Engineer: The target is the FAD assembly factor SdhE from Thiomicrospira: MNDTWRQLALAARRGNAEAEQLLAPFIDQLRHHPQQLAVQAETLAGLLAQEEQDLLIWLLDPGKAPAHWQALLTQIRRCYQQRLNSQQ

The starting design is a 94-residue minibinder: SKEEALKRVEVGLEELDELEKFVKAGGTETEEEGKYIFRVAGKAVMILFLNGVDKKEVAHALQKAVKEKDADKILEIIKSLRAFLSELEKRLKQ

Backbone model:
């Protein structure tokens, strides 16, 4: 059982269901890629601990985020778009 | 799915109606009131984004209006978001 992934998945469950929906494909991807999870877990945990308003703005516009989260935010958005495309 | 998207849009519109009443009653003064305003109106921007409608500039305007406690601007933003969500609703029902 991967406690790191479980902690991230719990942190990604939010009162804002739409933000949670955007995050979910990336969280699911990490479950199945342990090397990626090991590399990205700390940075993702830091992002998910931020205030809801900040996280929402940064998900909508990664360029407004602190530089160390911009690549992660862009990857999260791309994972969501790829999930939608593959469901066609 | 279209069905899930339509449900989110309908909830978003209902919540914006309640938010409008809240703001008209003067609910723009405390930090907690500002957080509530952003939660509801920001959710509307996110619903639009999840369905391919990018209104990130509205989210920025909302953040500024909430920080400034500008009730008139917040009401203007609510009206715009309602219009955007209504247009999205029509598209999803096609």
């Amino acid at each position: 059982m991967n406690d790191t992934w479980r902690q991230l998945a719990l942190a990604a469950r939010r009162g804002n269901a739409e933000a949670e929906q955007l995050l979910a494909p990336f969280i699911d991807q990490l479950r199945h890629h342990p090397q990626q999870l090991a590399v990205q877990a700390e940075t993702l945990a830091g992002l998910l601990a931020q205030e809801e308003q900040d996280l929402l703005i940064w998900l909508l516009d990664p360029g407004k985020a602190p530089a160390h989260w911009q690549a992660l935010l862009t990857q999260i958005r791309r994972c969501y778009q790829q999930r939608l495309n593959s469901q066609q | 799915s279209k069905e899930e998207a339509l449900k989110r849009v309908e909830v978003g519109l209902e919540e914006l109606d309640e938010l409008e009443k809240f703001v008209k009653a003067g609910g723009t003064e405390t930090e907690e009131e500002g957080k509530y305003i952003f939660r509801v109106a920001g959710k509307a921007v996110m619903i639009l984004f999840l369905n391919g409608v990018d209104k990130k500039e509205v989210a920025h305007a909302l953040q500024k209006a909430v920080k400034e406690k500008d009730a008139d601007k917040i009401l203007e933003i609510i009206k715009s978001l309602r219009a955007f969500l209504s247009e999205l609703e029509k598209r999803l029902k096609q």

How does it sit?

Analyst: All structures and binding effects here are computed, not measured. The binder's second helix lays Phe38, Val45, Met46, Phe49 and Leu50 across a hydrophobic patch that includes the target's Leu22, Leu56, Ile57 and Leu60. From the first helix, Arg8 reaches target Glu18 and Gln21, while the third helix meets target Ile57, Leu60, Asp61 and Lys64.

Engineer: What do the binder mutations Phe49Leu and Ala59Ile do in the first trial?

Analyst: Phe49 rests against target Leu22, Leu60 and Arg77, while Ala59, in the third helix, grazes target Ile57 and Leu60. The predicted effect is positive, so this becomes the baseline. Leu49 keeps the same partners and Ile59 settles against target Leu60, which binder Lys56 leaves. Better hydrophobic cover may help, though neither mutation can be credited alone.

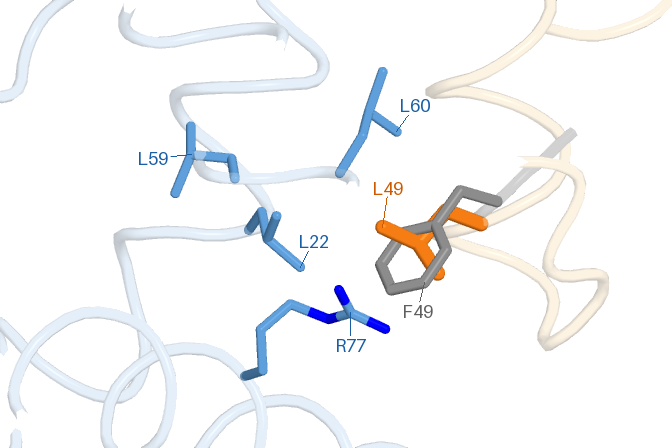
Phe49Leu, with the old side chain gray, the new one orange, and target Leu22, Leu59, Leu60 and Arg77 blue. In every panel, a dashed line is a polar contact in that particular model; the text goes by what most predictions agree on, which may be fewer bonds.

Engineer: What about Leu49Asp with His60Thr?

Analyst: Leu49 has those same neighbours, and His60 hydrogen-bonds to target Asp61 and touches Lys64. The pair scores below the baseline. Asp49 forms a salt bridge with target Arg77 but loses Leu22, and Thr60 hydrogen-bonds to target Lys64 instead. The new polar links probably cannot repay the lost packing.

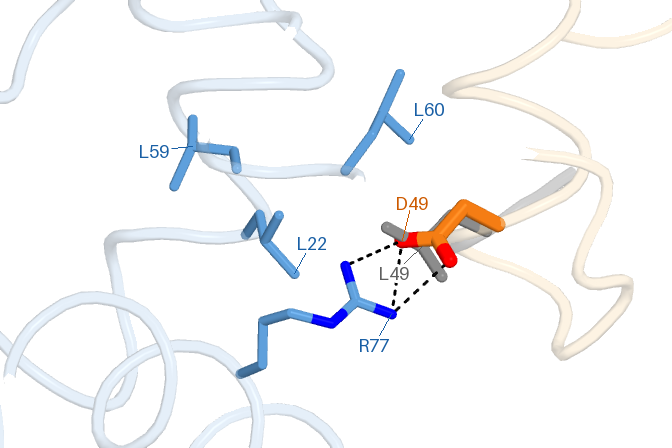
Leu49Asp beside target Leu22, Leu60 and Arg77.

Engineer: And Leu50Arg?

Analyst: Leu50 nestles among target Glu18, Gln21, Leu22 and Tyr80, with a backbone hydrogen bond to that tyrosine. The mutant is predicted to bind far more weakly. No reliable pose emerges, but a long, charged side chain plausibly suits this partly hydrophobic site poorly.

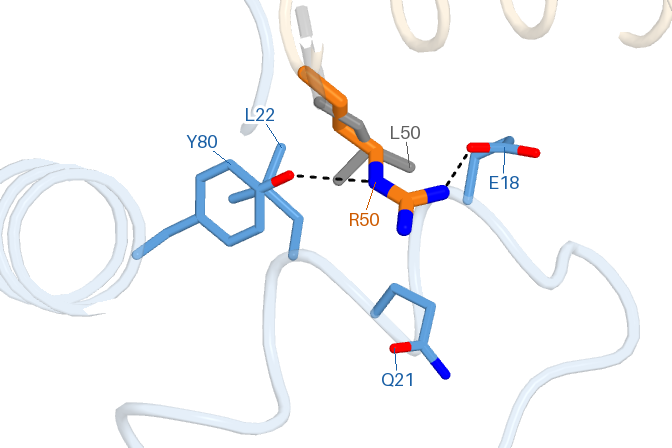
Leu50Arg with target Glu18, Gln21, Leu22 and Tyr80.

Engineer: How does Met46Phe fare?

Analyst: Met46 lies centrally, touching target Glu18, Ala19, Leu22, Leu56, Leu59 and Leu60. The predicted effect is neutral, and methionine stays. The ring keeps all those partners except Leu22, while binder Phe38 loses target Leu56. The site seems to accept another large hydrophobic residue without benefit.

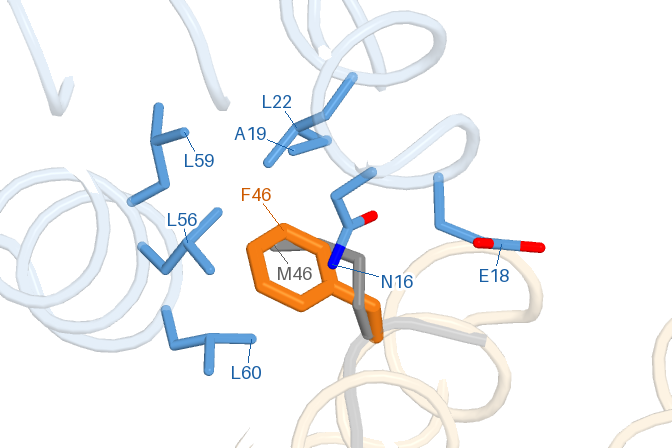
Met46Phe among target Glu18, Ala19, Leu22, Leu56, Leu59 and Leu60.

Engineer: What if Leu50Phe comes with Gly52Phe?

Analyst: Leu50 sits between target Glu18 and Tyr80, and Gly52, in a loop, just brushes target Leu84. This scores far below the baseline. Phe50 leaves target Glu18 and Gln21 for Gln81 and Leu84, while Phe52 hardly reaches Gln81. Binder Met46, Ile47 and Leu49 also lose contacts, suggesting that the added bulk displaces the helix.

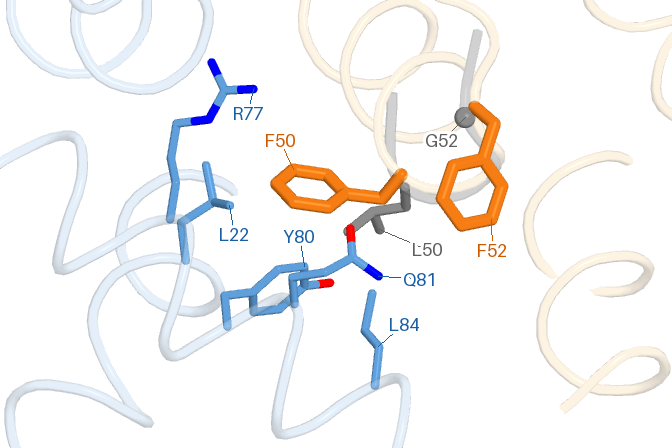
Leu50Phe and Gly52Phe near target Tyr80, Gln81 and Leu84, with the old binder overlaid on the new pose.

Engineer: What does Leu50Glu do?

Analyst: It replaces the leucine lying against target Glu18 and Leu22, and the predicted effect is strongly negative. The binder cannot be placed with confidence. Burying a charge is probably costly, and target Glu18 may repel it.

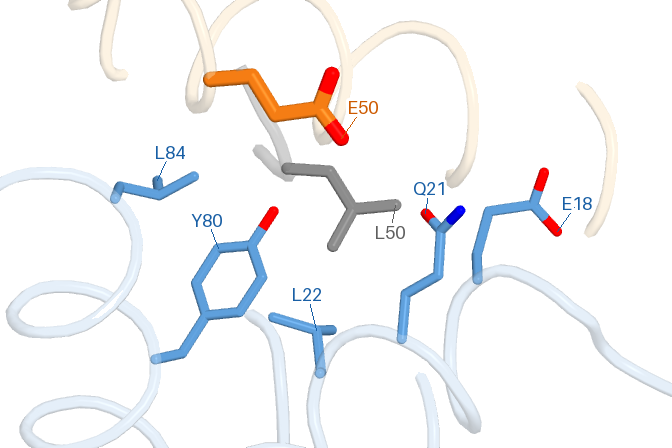
Leu50Glu near target Glu18, Gln21, Leu22 and Tyr80.

Engineer: And Ile59Ser, in the third helix?

Analyst: Ile59 leans on target Leu60. With serine, the design is predicted to bind more weakly. Ser59 scarcely reaches that leucine, and binder Met46 loses target Leu22, which suggests that isoleucine's hydrophobic bulk is useful.

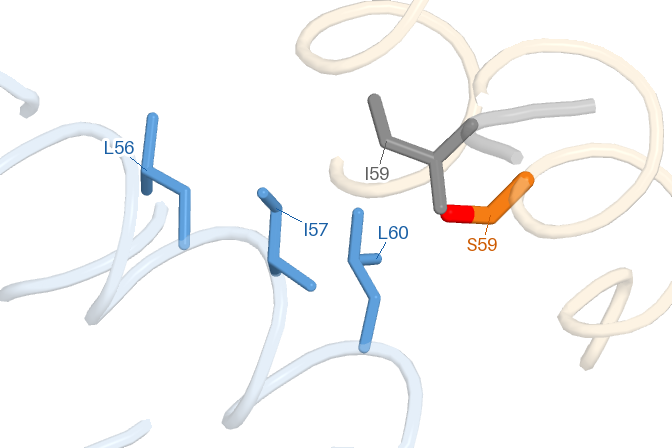
Ile59Ser facing target Leu56, Ile57 and Leu60.

Engineer: How about Phe38Leu plus Leu49Ser?

Analyst: Phe38 covers target Gln53, Leu56 and Ile57, and Leu49 meets target Leu22, Leu60 and Arg77. The result falls far below the baseline, with no dependable pose. Shrinking both residues may remove too much hydrophobic surface, though their shares cannot be separated.

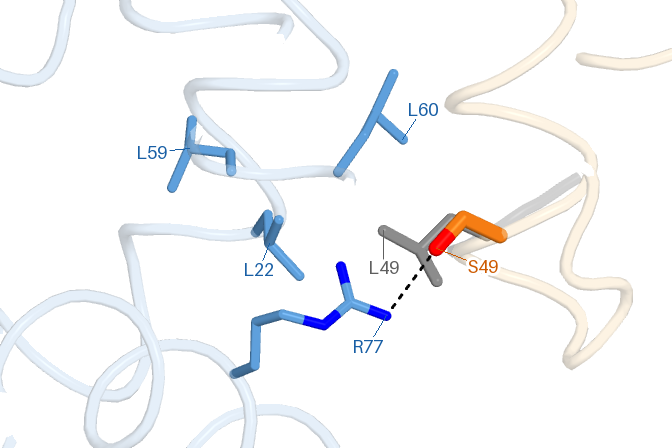
Leu49Ser with target Leu22, Leu60 and Arg77.

Engineer: What comes of Val45Ile and Ile47Leu?

Analyst: In the second helix, Val45 touches target Leu60 and Ile47 touches target Glu18. This design is predicted to bind more tightly and becomes the baseline. Both new residues keep those partners, while binder Arg8 and Lys43 lose their contacts with Glu18. A subtly better fit is possible, but the contacts do not explain the gain.

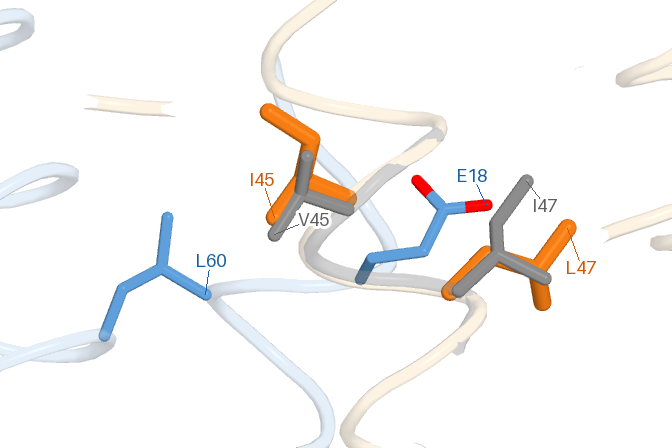
Val45Ile and Ile47Leu against target Leu60 and Glu18.

Engineer: And Lys43Tyr together with Leu47His?

Analyst: Lys43 now rests on the target's loop residue Asn16, and Leu47 on its Glu18. The predicted effect is large and negative. Both contacts persist, but binder Arg8 swaps its hydrogen bond to target Gln21 for a salt bridge with Glu18, and binder Met46 loses target Ala19. The rings may crowd this edge, though the changes look small for such a drop.

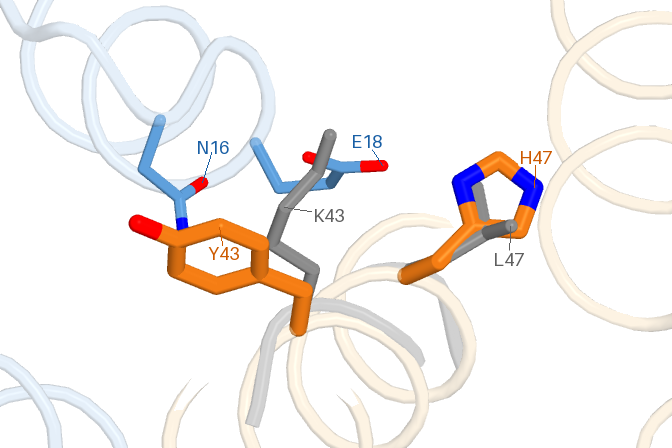
Lys43Tyr and Leu47His beside target Asn16 and Glu18.

Engineer: What happens with Val40Ile?

Analyst: Val40, in the second helix, has no lasting contact with the target. The mutant scores about level with the baseline and is not kept. Isoleucine makes no steady contact either, which is probably why.

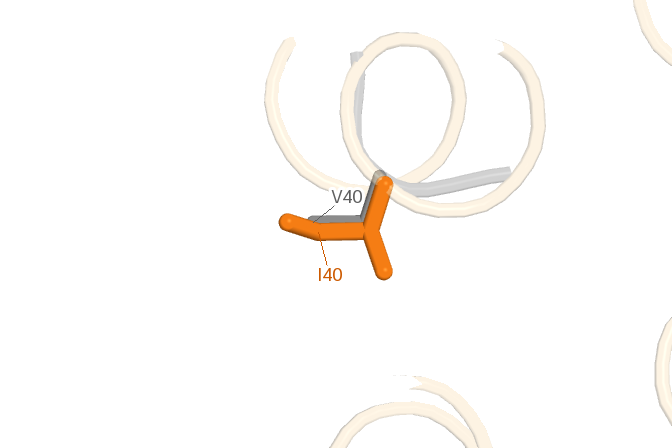
Val40Ile, with no target residue near enough to draw.

Engineer: And Gly27Lys?

Analyst: Gly27 lies in a loop away from the target. The mutant scores above the baseline and replaces it. Lys27 stays clear of the target too, but binder Lys43 gains a salt bridge with target Glu18. Any benefit is presumably indirect, through loop shape or overall charge.

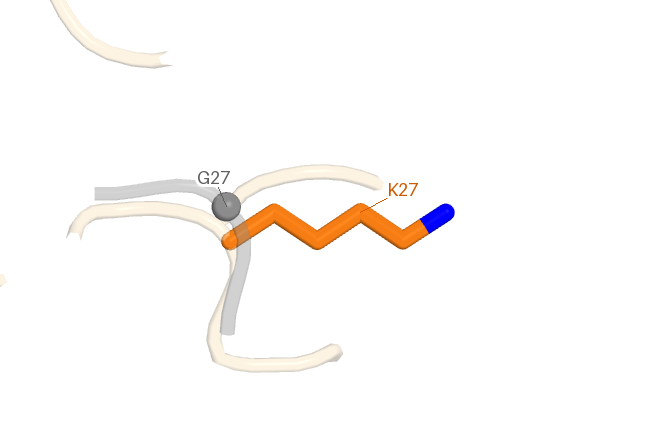
Gly27Lys, with no target residue within drawing range.

Engineer: How do Leu49Phe and His60Glu fare together?

Analyst: In this baseline, Leu49 touches target Leu60 and Arg77, and His60 still engages target Asp61 and Lys64. Predicted binding is much weaker. Phe49 adds target Leu22, and Glu60 pairs with target Lys64 but loses Asp61. The salt bridges from binder Lys43 to target Glu18 and binder Asp54 to target Arg77 disappear. Repulsion from Asp61 and the ring's bulk could both contribute.

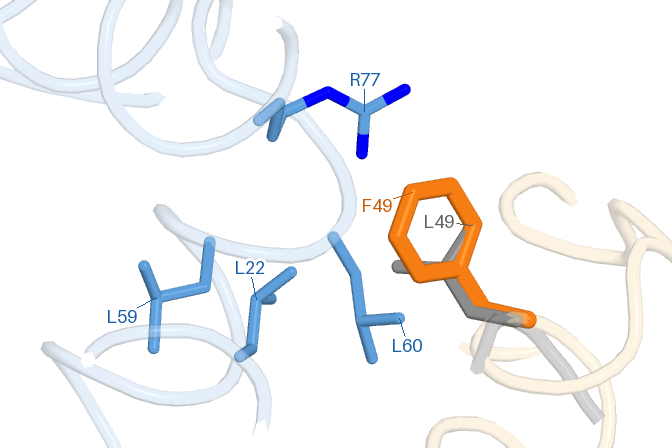
Leu49Phe against target Leu22, Leu60 and Arg77.

Engineer: What about Met46His with Leu49Val?

Analyst: Met46 spans the target's leucine patch, and Leu49 adjoins it at target Leu60 and Arg77. The pair scores far below the baseline. There is no trustworthy pose to inspect, but a polar ring and a shorter neighbour would probably cover those leucines poorly.

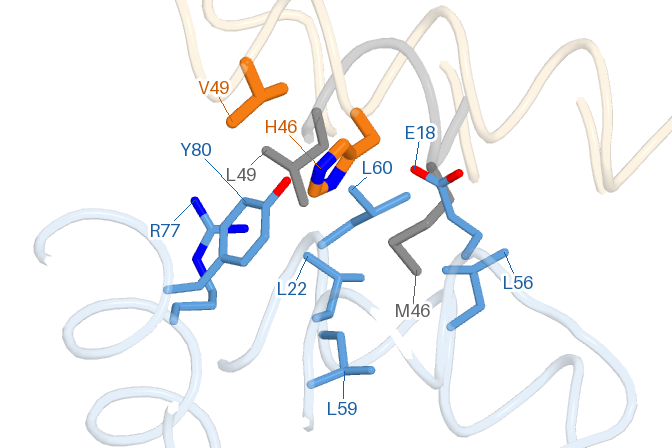
Met46His and Leu49Val among target Leu22, Leu56, Leu59, Leu60 and Arg77.

Engineer: And Leu49Ile by itself?

Analyst: Leu49 touches both Leu60 and Arg77 on the target. The predicted effect is strongly negative. Ile49 retains only Leu60, binder Ile59 loses target Ile57, and binder Lys43 loses its salt bridge. Since the two side chains are equal in size, shape seems to matter: isoleucine branches closer to the backbone.

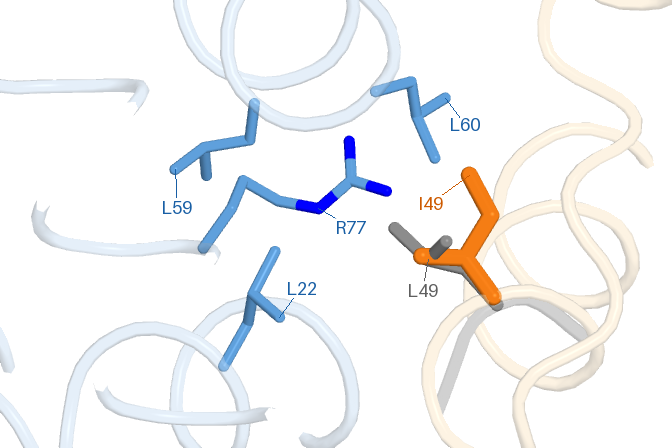
Leu49Ile near target Leu22, Leu60 and Arg77.

Engineer: What does Ile37Val do?

Analyst: Ile37 is in the second helix, without a steady target partner. Predicted binding is essentially unchanged, so the baseline stands. Valine also finds no partner, so the trimming probably leaves the interface alone.

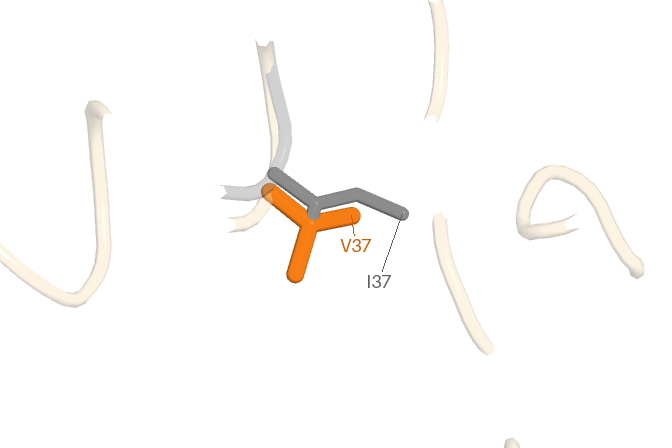
Ile37Val, with no target residue close enough to show.

Engineer: How about Phe38Tyr and Leu50Met?

Analyst: Phe38 lies over target Gln53, Leu56 and Ile57, and Leu50 occupies its site by target Leu22 and Tyr80. The design is predicted to bind far more weakly. Tyr38 keeps only Gln53, Met50 loses Leu22, and the salt bridge from binder Lys43 goes. Lost hydrophobic packing at either position could be responsible.

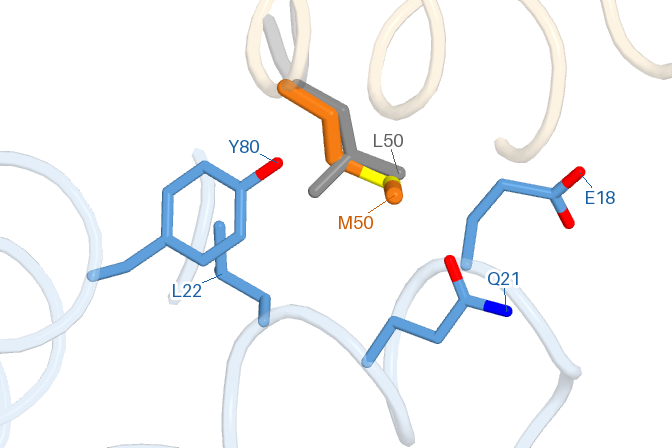
Leu50Met beside target Glu18, Gln21, Leu22 and Tyr80.

Engineer: And Leu50Trp?

Analyst: Leu50 contacts target Glu18, Gln21, Leu22 and Tyr80. Tryptophan scores far below it. Trp50 adds a hydrogen bond to Tyr80 but gives up Glu18 and Leu22, and binder Lys43 again loses its salt bridge. The ring is probably too large to sit where leucine does.

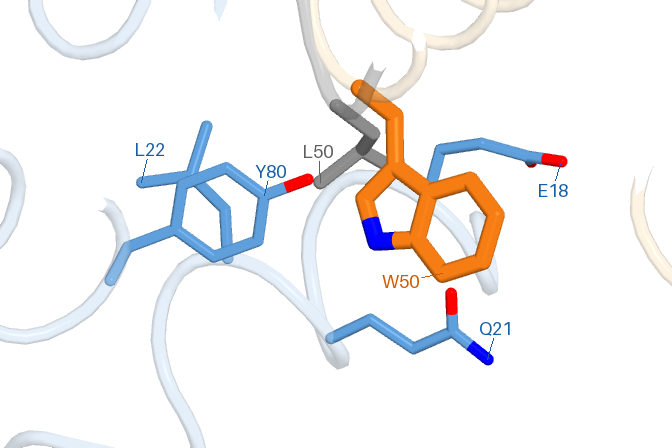
Leu50Trp with target Glu18, Gln21, Leu22 and Tyr80.

Engineer: What comes of Leu50Phe with Ile59His?

Analyst: Leu50 has those same partners, and Ile59 rests on target Ile57 and Leu60. The predicted effect is strongly negative, and the pose is uncertain. Crowding at position 50 and polarity at 59 are both plausible causes.

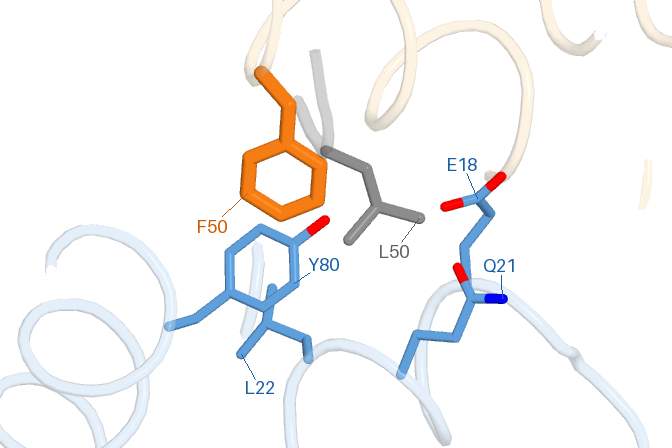
Leu50Phe among target Glu18, Gln21, Leu22 and Tyr80.

Engineer: Which design comes out best overall?

Analyst: The one carrying Gly27Lys, Val45Ile, Ile47Leu, Phe49Leu and Ala59Ile. It scores far above the start, with a confidently predicted interface.

Its sequence is: SKEEALKRVEVGLEELDELEKFVKAGKTETEEEGKYIFRVAGKAIMLLLLNGVDKKEVIHALQKAVKEKDADKILEIIKSLRAFLSELEKRLKQ

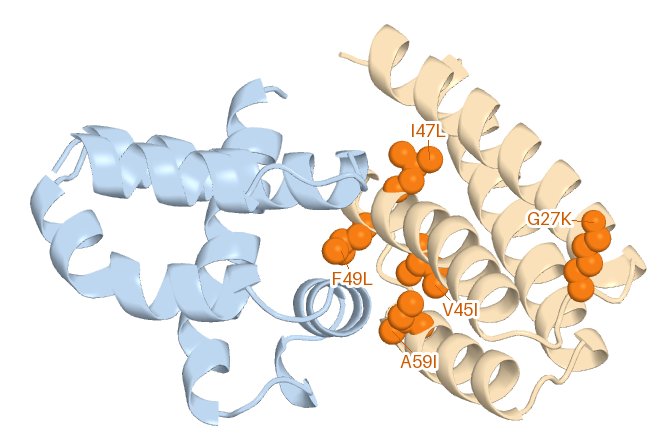
The final complex, with the target pale blue, the binder pale orange, and side chains that differ from the start as orange spheres.

Engineer: So what does this target want from a binder?

Analyst: The predictions favor closely fitted hydrophobic side chains over its leucine patch. On the binder, that means leucine at 49 and 50, methionine or phenylalanine at 46, and isoleucine at 59. Phe38 also covers the patch, though its replacements come only in pairs, and Ile45 and Leu47 are favored as a combination.

Around that core, the best model has polar links from binder Arg8, Lys43, Asp54 and His60 to target Gln21, Glu18, Arg77 and Asp61, respectively. Conservative changes at binder positions 37 and 40 make little difference.

The predictions argue against charges or large rings at 50, isoleucine at 49, and polar residues over the leucine patch. In these trials, a new salt bridge or hydrogen bond does not make up for lost hydrophobic fit.